Binder variants against a Sphingomonas STAS/SEC14 domain-containing protein

The site on this STAS/SEC14 domain-containing protein from Sphingomonas posed a mixed chemical problem. Its hydrophobic side chains were spread over several loops and the start of a helix, among polar side chains and backbone groups. A binder had to cover the nonpolar surface without depriving those polar groups of hydrogen-bond partners.

Target sequence: MESTSPYAVDFEIEVERASRLISIRLAGVPSPEDVGWIAEDVRAAILSLGPHAEGHRTLYDARGVHVLPQATADFVLKNFADTARTQWARRLGFVASTMLTRLQIRRIVEVRPGAMLFDDVEAARAWLLSEY

Starting minibinder, 85 residues: SRKVKLEKETLDSMKKSLAIVESKDFVSTVEKKHGDGVKGDIAFARLFYDNFENMLNADPNIEVPASHIQTFIDLLQDILDLEDM

Predicted structure:
Amino acid sequence: MESTSPYAVDFEIEVERASRLISIRLAGVPSPEDVGWIAEDVRAAILSLGPHAEGHRTLYDARGVHVLPQATADFVLKNFADTARTQWARRLGFVASTMLTRLQIRRIVEVRPGAMLFDDVEAARAWLLSEY
Amino acid sequence: SRKVKLEKETLDSMKKSLAIVESKDFVSTVEKKHGDGVKGDIAFARLFYDNFENMLNADPNIEVPASHIQTFIDLLQDILDLEDM
Repeated sequence: MESTSPYAVDFEIEVERASRLISIRLAGVPSPEDVGWIAEDVRAAILSLGPHAEGHRTLYDARGVHVLPQATADFVLKNFADTARTQWARRLGFVASTMLTRLQIRRIVEVRPGAMLFDDVEAARAWLLSEY
Repeated sequence: SRKVKLEKETLDSMKKSLAIVESKDFVSTVEKKHGDGVKGDIAFARLFYDNFENMLNADPNIEVPASHIQTFIDLLQDILDLEDM
């Protein structure tokens, strides 16, 4: 039985068009380059919503990311600061599991309006899909 | 993306640091201050170390991404730092 490397990056993107919800499941230890590739695929998913792209909702399920490298966290923070005019999502929900990873993601959500961190995917989905 | 040879001395140093964070005294100290969430972080540090050990055992000349070594070192340091927070 082969062991899976704890560093191997795996992600999936699901588009729920009726809810304008894009869900990303991420696992492994993503580098800044990995985040760049993931961001390109997420952008394509957003654009696939056509007229609903602006104001959509995004779920980042990062429970499989058990350590977030400092360089990767810094890269994400810089991109949020640099691309405020092109941020399409109305709400972003993040889900994380380990204590240190949650601290890194907390830093990220604190600089992005409309972002929140959750312990539980169902709570994140409820918030993302709620009327306000 | 740069790869470096995984030296036995590096693995031994990783092992020593991991033993400190896995010790009952350390875990008890951190859990009293911060709660038991740190067990998850420690368990993944063990998983990352075991992966390095397995690779070196299989190939004494194994090269690994330098960033993987740095990520592990940083993880252990972040765990150790919880004792002083």

All structures and outcomes here were predicted by a model rather than measured, and real binding may differ. Each round was compared with the parent sequence, meaning the best design up to that point. Edits always refer to the binder.

Round 1. D78P came out far behind in the prediction. Asp78, in helix 4 of the binder, had rested against target Leu100, whereas the proline variant could not be placed on the target with confidence. Proline lacks the amide hydrogen that a helix uses for its internal hydrogen bonds, so the edit probably distorted the helix as well as changing the contact.

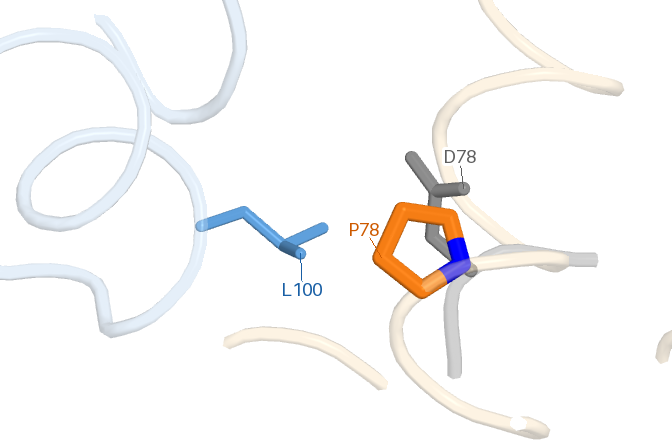
The D78P edit beside target Leu100, with the old side chain in gray, the new one in orange and the target in blue. These views use one predicted model apiece and draw its polar contacts as dashes; only those that persist from model to model count as bonds in the text.

Round 2. With L47A/L75G, predicted affinity fell steeply. Binder Leu47 in helix 3 had touched target Pro6, and Leu75 in helix 4 had covered target Val67. No reliable complex emerged once both were cut back. Each edit removed nonpolar surface, and glycine may also have loosened its helix, but their effects could not be separated.

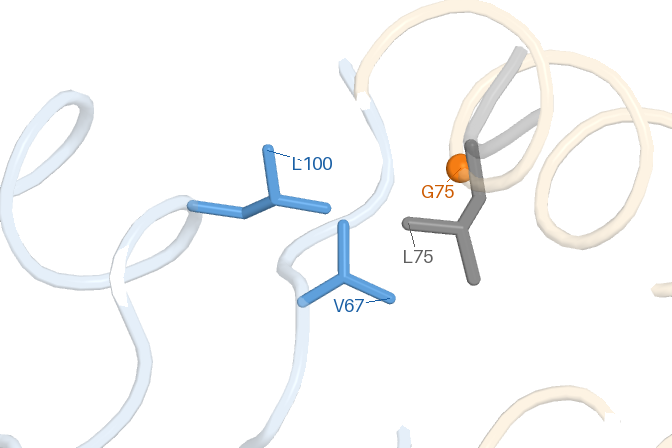
The L75G edit with target Val67 and Leu100.

Round 3. F44D was computed to be strongly unfavorable. The ring of binder Phe44, in helix 3, had lain against target His66 and Thr98, and with aspartate the binding arrangement became uncertain. A short carboxylate covers little surface and is costly to take out of water, which likely made it a poor substitute for the ring.

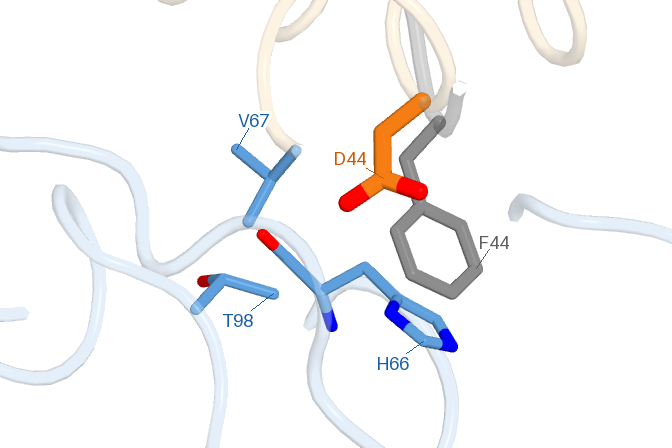
The F44D edit with target His66, Val67 and Thr98.

Round 4. The D41L variant was expected to be a much weaker binder. Asp41, in binder helix 3, had nestled against target Thr98, Met99 and Leu100 and hydrogen-bonded to the backbone of the latter two. These residues begin a target helix, where exposed amide groups typically suit a carboxylate. Leucine is similar in size but its side chain cannot accept hydrogen bonds, which may be why the model found no dependable fit.

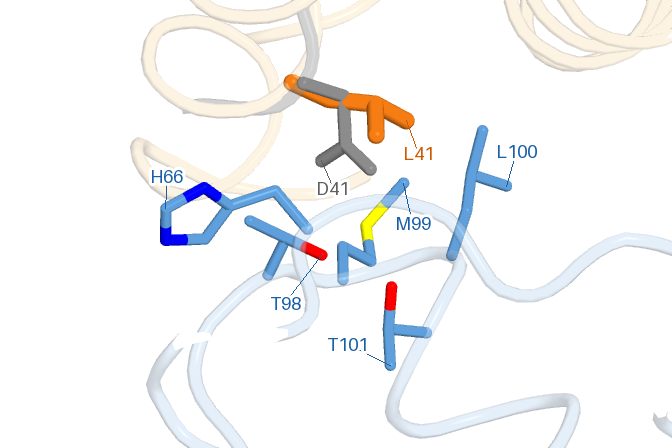
The D41L variant overlaid on the parent pose, with target His66, Thr98, Met99, Leu100 and Thr101.

Round 5. Computed binding went down sharply with D41Y. The model gave no trustworthy placement from which to read new contacts. Tyrosine can hydrogen-bond, but its neutral hydroxyl sits at the far end of a bulky ring, and it presumably could not reach the backbone of target Met99 and Leu100 as aspartate had. The starting design remained the parent sequence.

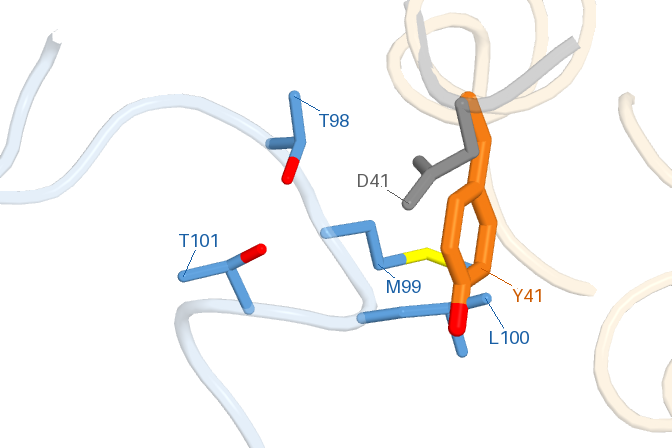
The D41Y variant overlaid on the parent pose, with target Thr98, Met99, Leu100 and Thr101.

Round 6. G37A came out ahead in the prediction. Gly37, in binder helix 3, had only grazed target Met99, whereas alanine settled against it. Elsewhere, binder Asn51 gained a hydrogen bond to target Tyr7. The added methyl group plausibly helped by meeting the nonpolar methionine and by favoring a helix more than glycine does. G37A was carried forward.

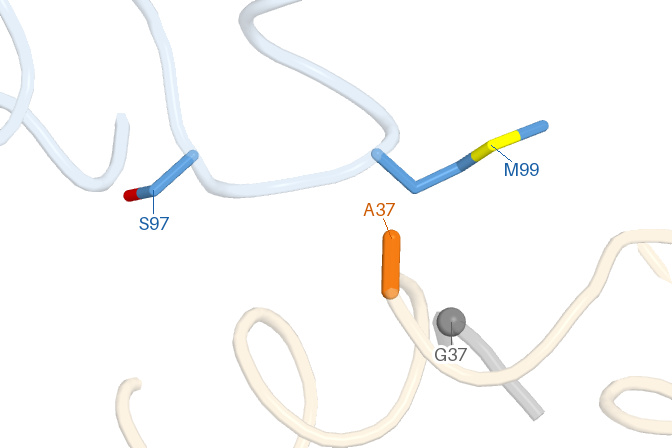
The G37A edit with target Ser97 and Met99.

Round 7. With A37H/F48Q, predicted affinity rose. Binder His37 kept the contact with target Met99, reached Arg102, and formed hydrogen bonds to Asp119 and the backbone of Ser97. Further along helix 3, Phe48 had leaned on target Tyr7, while Gln48 touched both Pro6 and Tyr7 and hydrogen-bonded to the tyrosine. Binder Val38 also met target Met99, and binder Thr71 and the His68 backbone engaged Tyr7. In exchange, binder Phe44 lost target Val29, and binder Leu47 and Asn51 lost Pro6. Both new side chains had found polar partners, so this round alone could not assign the credit. Both entered the parent sequence.

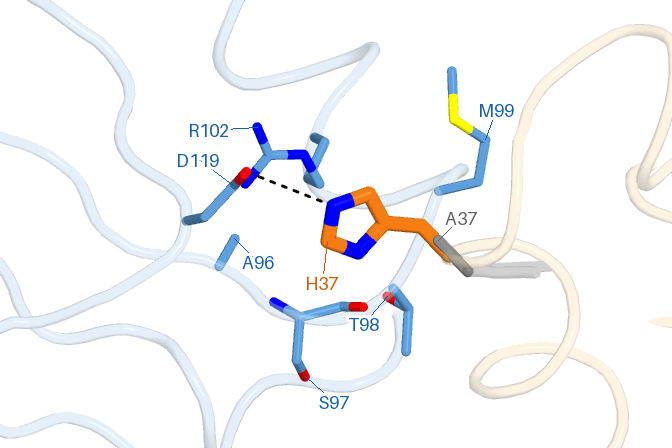
The A37H edit with target Ser97, Met99, Arg102, Asp119 and their neighbors.

Round 8. D41N/D78E was computed to be highly unfavorable. In the parent sequence, Asp41 still bonded to the backbone of target Met99 and Leu100, and Asp78 adjoined Leu100. The variant gave no well-defined complex. Asparagine keeps the shape of aspartate without its charge, so the result was consistent with a need for a carboxylate at position 41, although the longer glutamate at position 78 could also have been responsible.

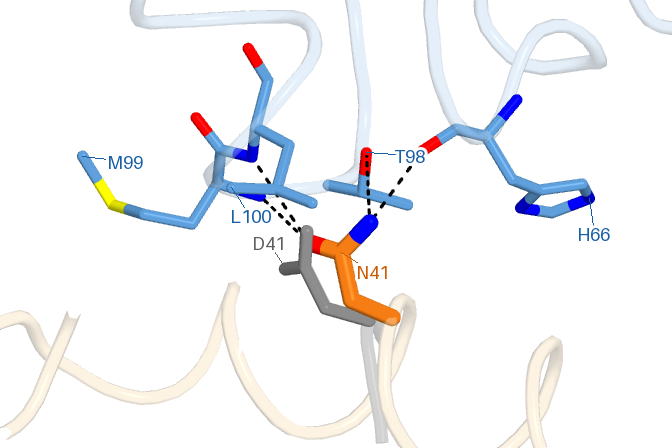
The D41N edit with target His66, Thr98, Met99 and Leu100.

Round 9. Computed binding went up greatly with F72Y. Phe72, in binder helix 4, had scarcely reached target Tyr7, whereas Tyr72 hydrogen-bonded to it through its own backbone. Binder Phe44 also gained contact with Tyr7, and Leu47 and Asn51 returned to target Pro6. Binder Val38 left target Met99, and Gln48 lost its hydrogen bond to Tyr7. Because the new bond used the backbone, the contacts did not directly explain the benefit of the added hydroxyl, which may have helped seat the helices around the target loop. F72Y was kept.

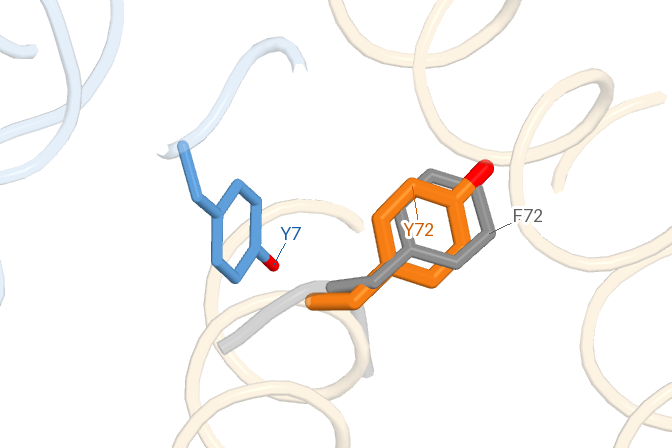
The F72Y edit with target Tyr7.

Round 10. The F44H variant was expected to be a far weaker binder. Binder Phe44 had by now spanned target Pro6, Tyr7, Val29, His66 and Val67, but histidine retained only His66. Binder Leu47 lost target Pro6 and the Tyr72 backbone bond disappeared, although Val38 regained target Met99. The smaller, more polar ring seemed unable to bridge this largely hydrophobic meeting point of loops, in keeping with the result for aspartate.

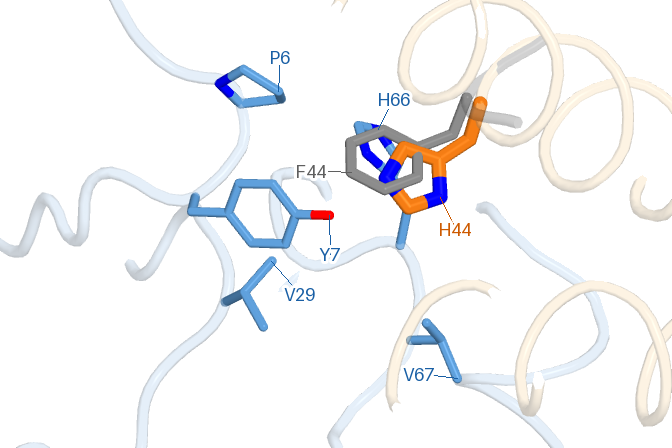
The F44H edit with target Pro6, Tyr7, Val29, His66 and Val67.

Round 11. H37A left predicted affinity essentially unchanged. Alanine kept the contact with target Met99 but gave up those with Thr98 and Arg102, along with the hydrogen bonds to Ser97 and Asp119. These bonds apparently added little, perhaps because they only replaced bonds to water. Together with round 6, this suggested that meeting Met99 or supporting the helix mattered more at this position. The parent sequence retained His37.

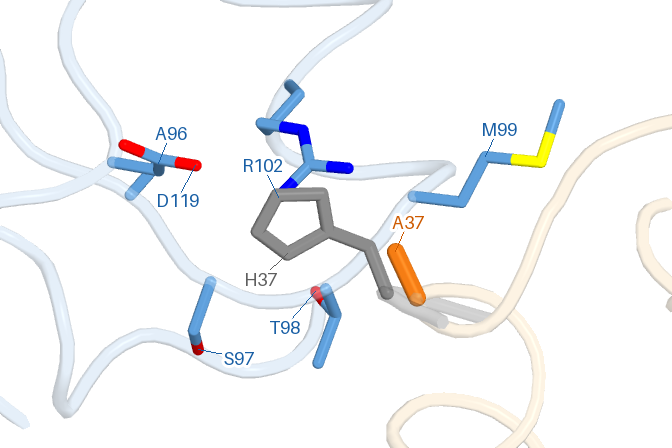
The H37A edit with target Ser97, Thr98, Met99, Arg102 and Asp119.

Round 12. F44H/N51F came out well behind in the prediction. Binder Phe44 had bridged the target loops and Asn51 had bordered target Pro6, but the variant could not be positioned reliably. F44H alone had already caused a large predicted loss. Phenylalanine at position 51 did not rescue it, and its own effect remained unknown.

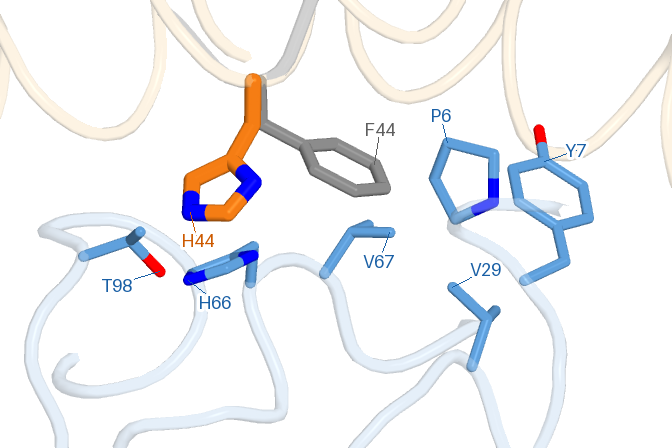
The F44H edit overlaid on the parent pose, with target Pro6, Tyr7, Val29, His66, Val67 and Thr98.

Round 13. Predicted affinity fell sharply with Q48F. Like glutamine, the restored phenylalanine touched target Tyr7, but the binder shifted on the target. Binder Leu47 came away from Pro6, and Tyr7 lost both its contact with binder Thr71 and its bond to the Tyr72 backbone. Gln48 had no hydrogen bond to Tyr7 in this parent sequence, so losing one could not be the cause. More likely, the rigid ring crowded a region where the slimmer, flexible glutamine had fitted.

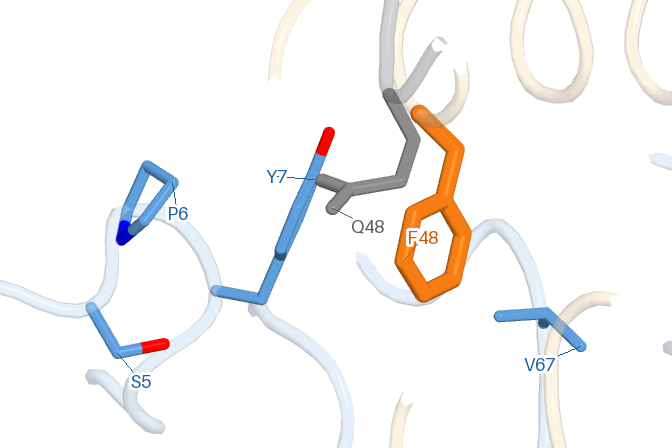
The Q48F edit with target Ser5, Pro6, Tyr7 and Val67.

Round 14. H37A/Q48F was computed to be very unfavorable. Binder Ala37 kept only target Met99 from the histidine's partners, and Phe48 still met target Tyr7. Although binder Phe52 gained contact with that tyrosine, Phe44, Thr71 and the His68 backbone all lost theirs. Since H37A alone had been neutral and Q48F alone costly, the loss probably came from position 48, again through disturbance around Tyr7.

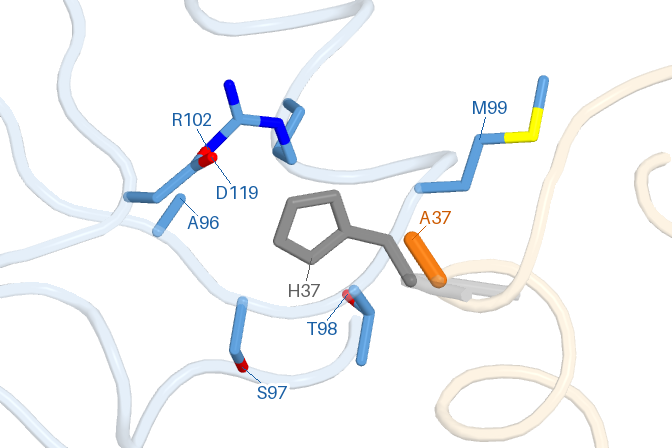
The H37A edit with target Ala96 through Met99, Arg102 and Asp119.

Round 15. For F44H/Q48F, computed binding went down by a wide margin. Binder Phe44 and Gln48, a helical turn apart, had both contacted target Tyr7, and replacing them left the model without a credible complex. Each edit had been unfavorable alone, and moving the phenyl ring one turn along the helix evidently did not make up for its absence at position 44.

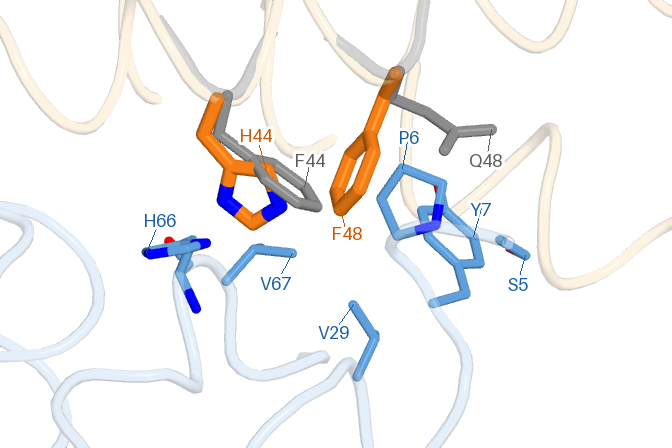
The F44H/Q48F variant overlaid on the parent pose, with target Ser5, Pro6, Tyr7, Val29, His66 and Val67.

Round 16. H37A/F44H came out far behind in the prediction. Binder Ala37 touched only target Met99, and His44 only target His66. Binder Leu47 and Asn51 both withdrew from target Pro6, and the Tyr72 backbone bond to Tyr7 was lost. The pattern resembled that of F44H alone, pointing to position 44 as the likely cause.

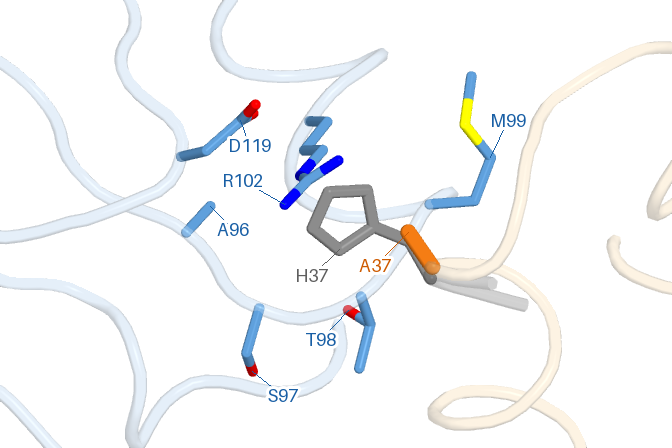
The H37A edit with target Ser97, Met99, Arg102, Asp119 and nearby residues.

The best design overall was the one from round 9, which carried G37H/F48Q/F72Y relative to the start and was expected to be a much stronger binder. Its interface was predicted with confidence.

Final sequence: SRKVKLEKETLDSMKKSLAIVESKDFVSTVEKKHGDHVKGDIAFARLQYDNFENMLNADPNIEVPASHIQTYIDLLQDILDLEDM

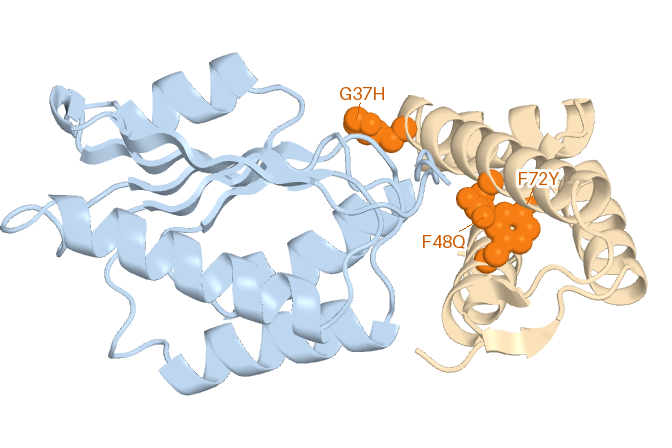
The whole final complex, with the target in pale blue, the binder in pale orange and the side chains that differ from the start as orange spheres.

Overall, the predictions favored a binder that engaged both the start of the target helix and the loops beside it. At the helix, they favored aspartate at binder position 41, bonded to the backbone of target Met99 and Leu100. Position 37 benefited from a side chain that reached Met99, with alanine serving about as well as histidine. At the loops, they favored phenylalanine at position 44 to span the nonpolar surface, with glutamine at 48 and tyrosine at 72 around target Tyr7. Binder Leu47 and Leu75 covered target Pro6 and Val67, though they were tested only as a pair.

The predictions argued against leucine or tyrosine at position 41, a smaller polar or charged side chain at 44, phenylalanine at 48, proline at 78, and trimming Leu47 and Leu75 together. Additional hydrogen bonds did not necessarily raise predicted affinity. Preserving the Asp41 anchor and the close fit around target Tyr7 appeared to matter more.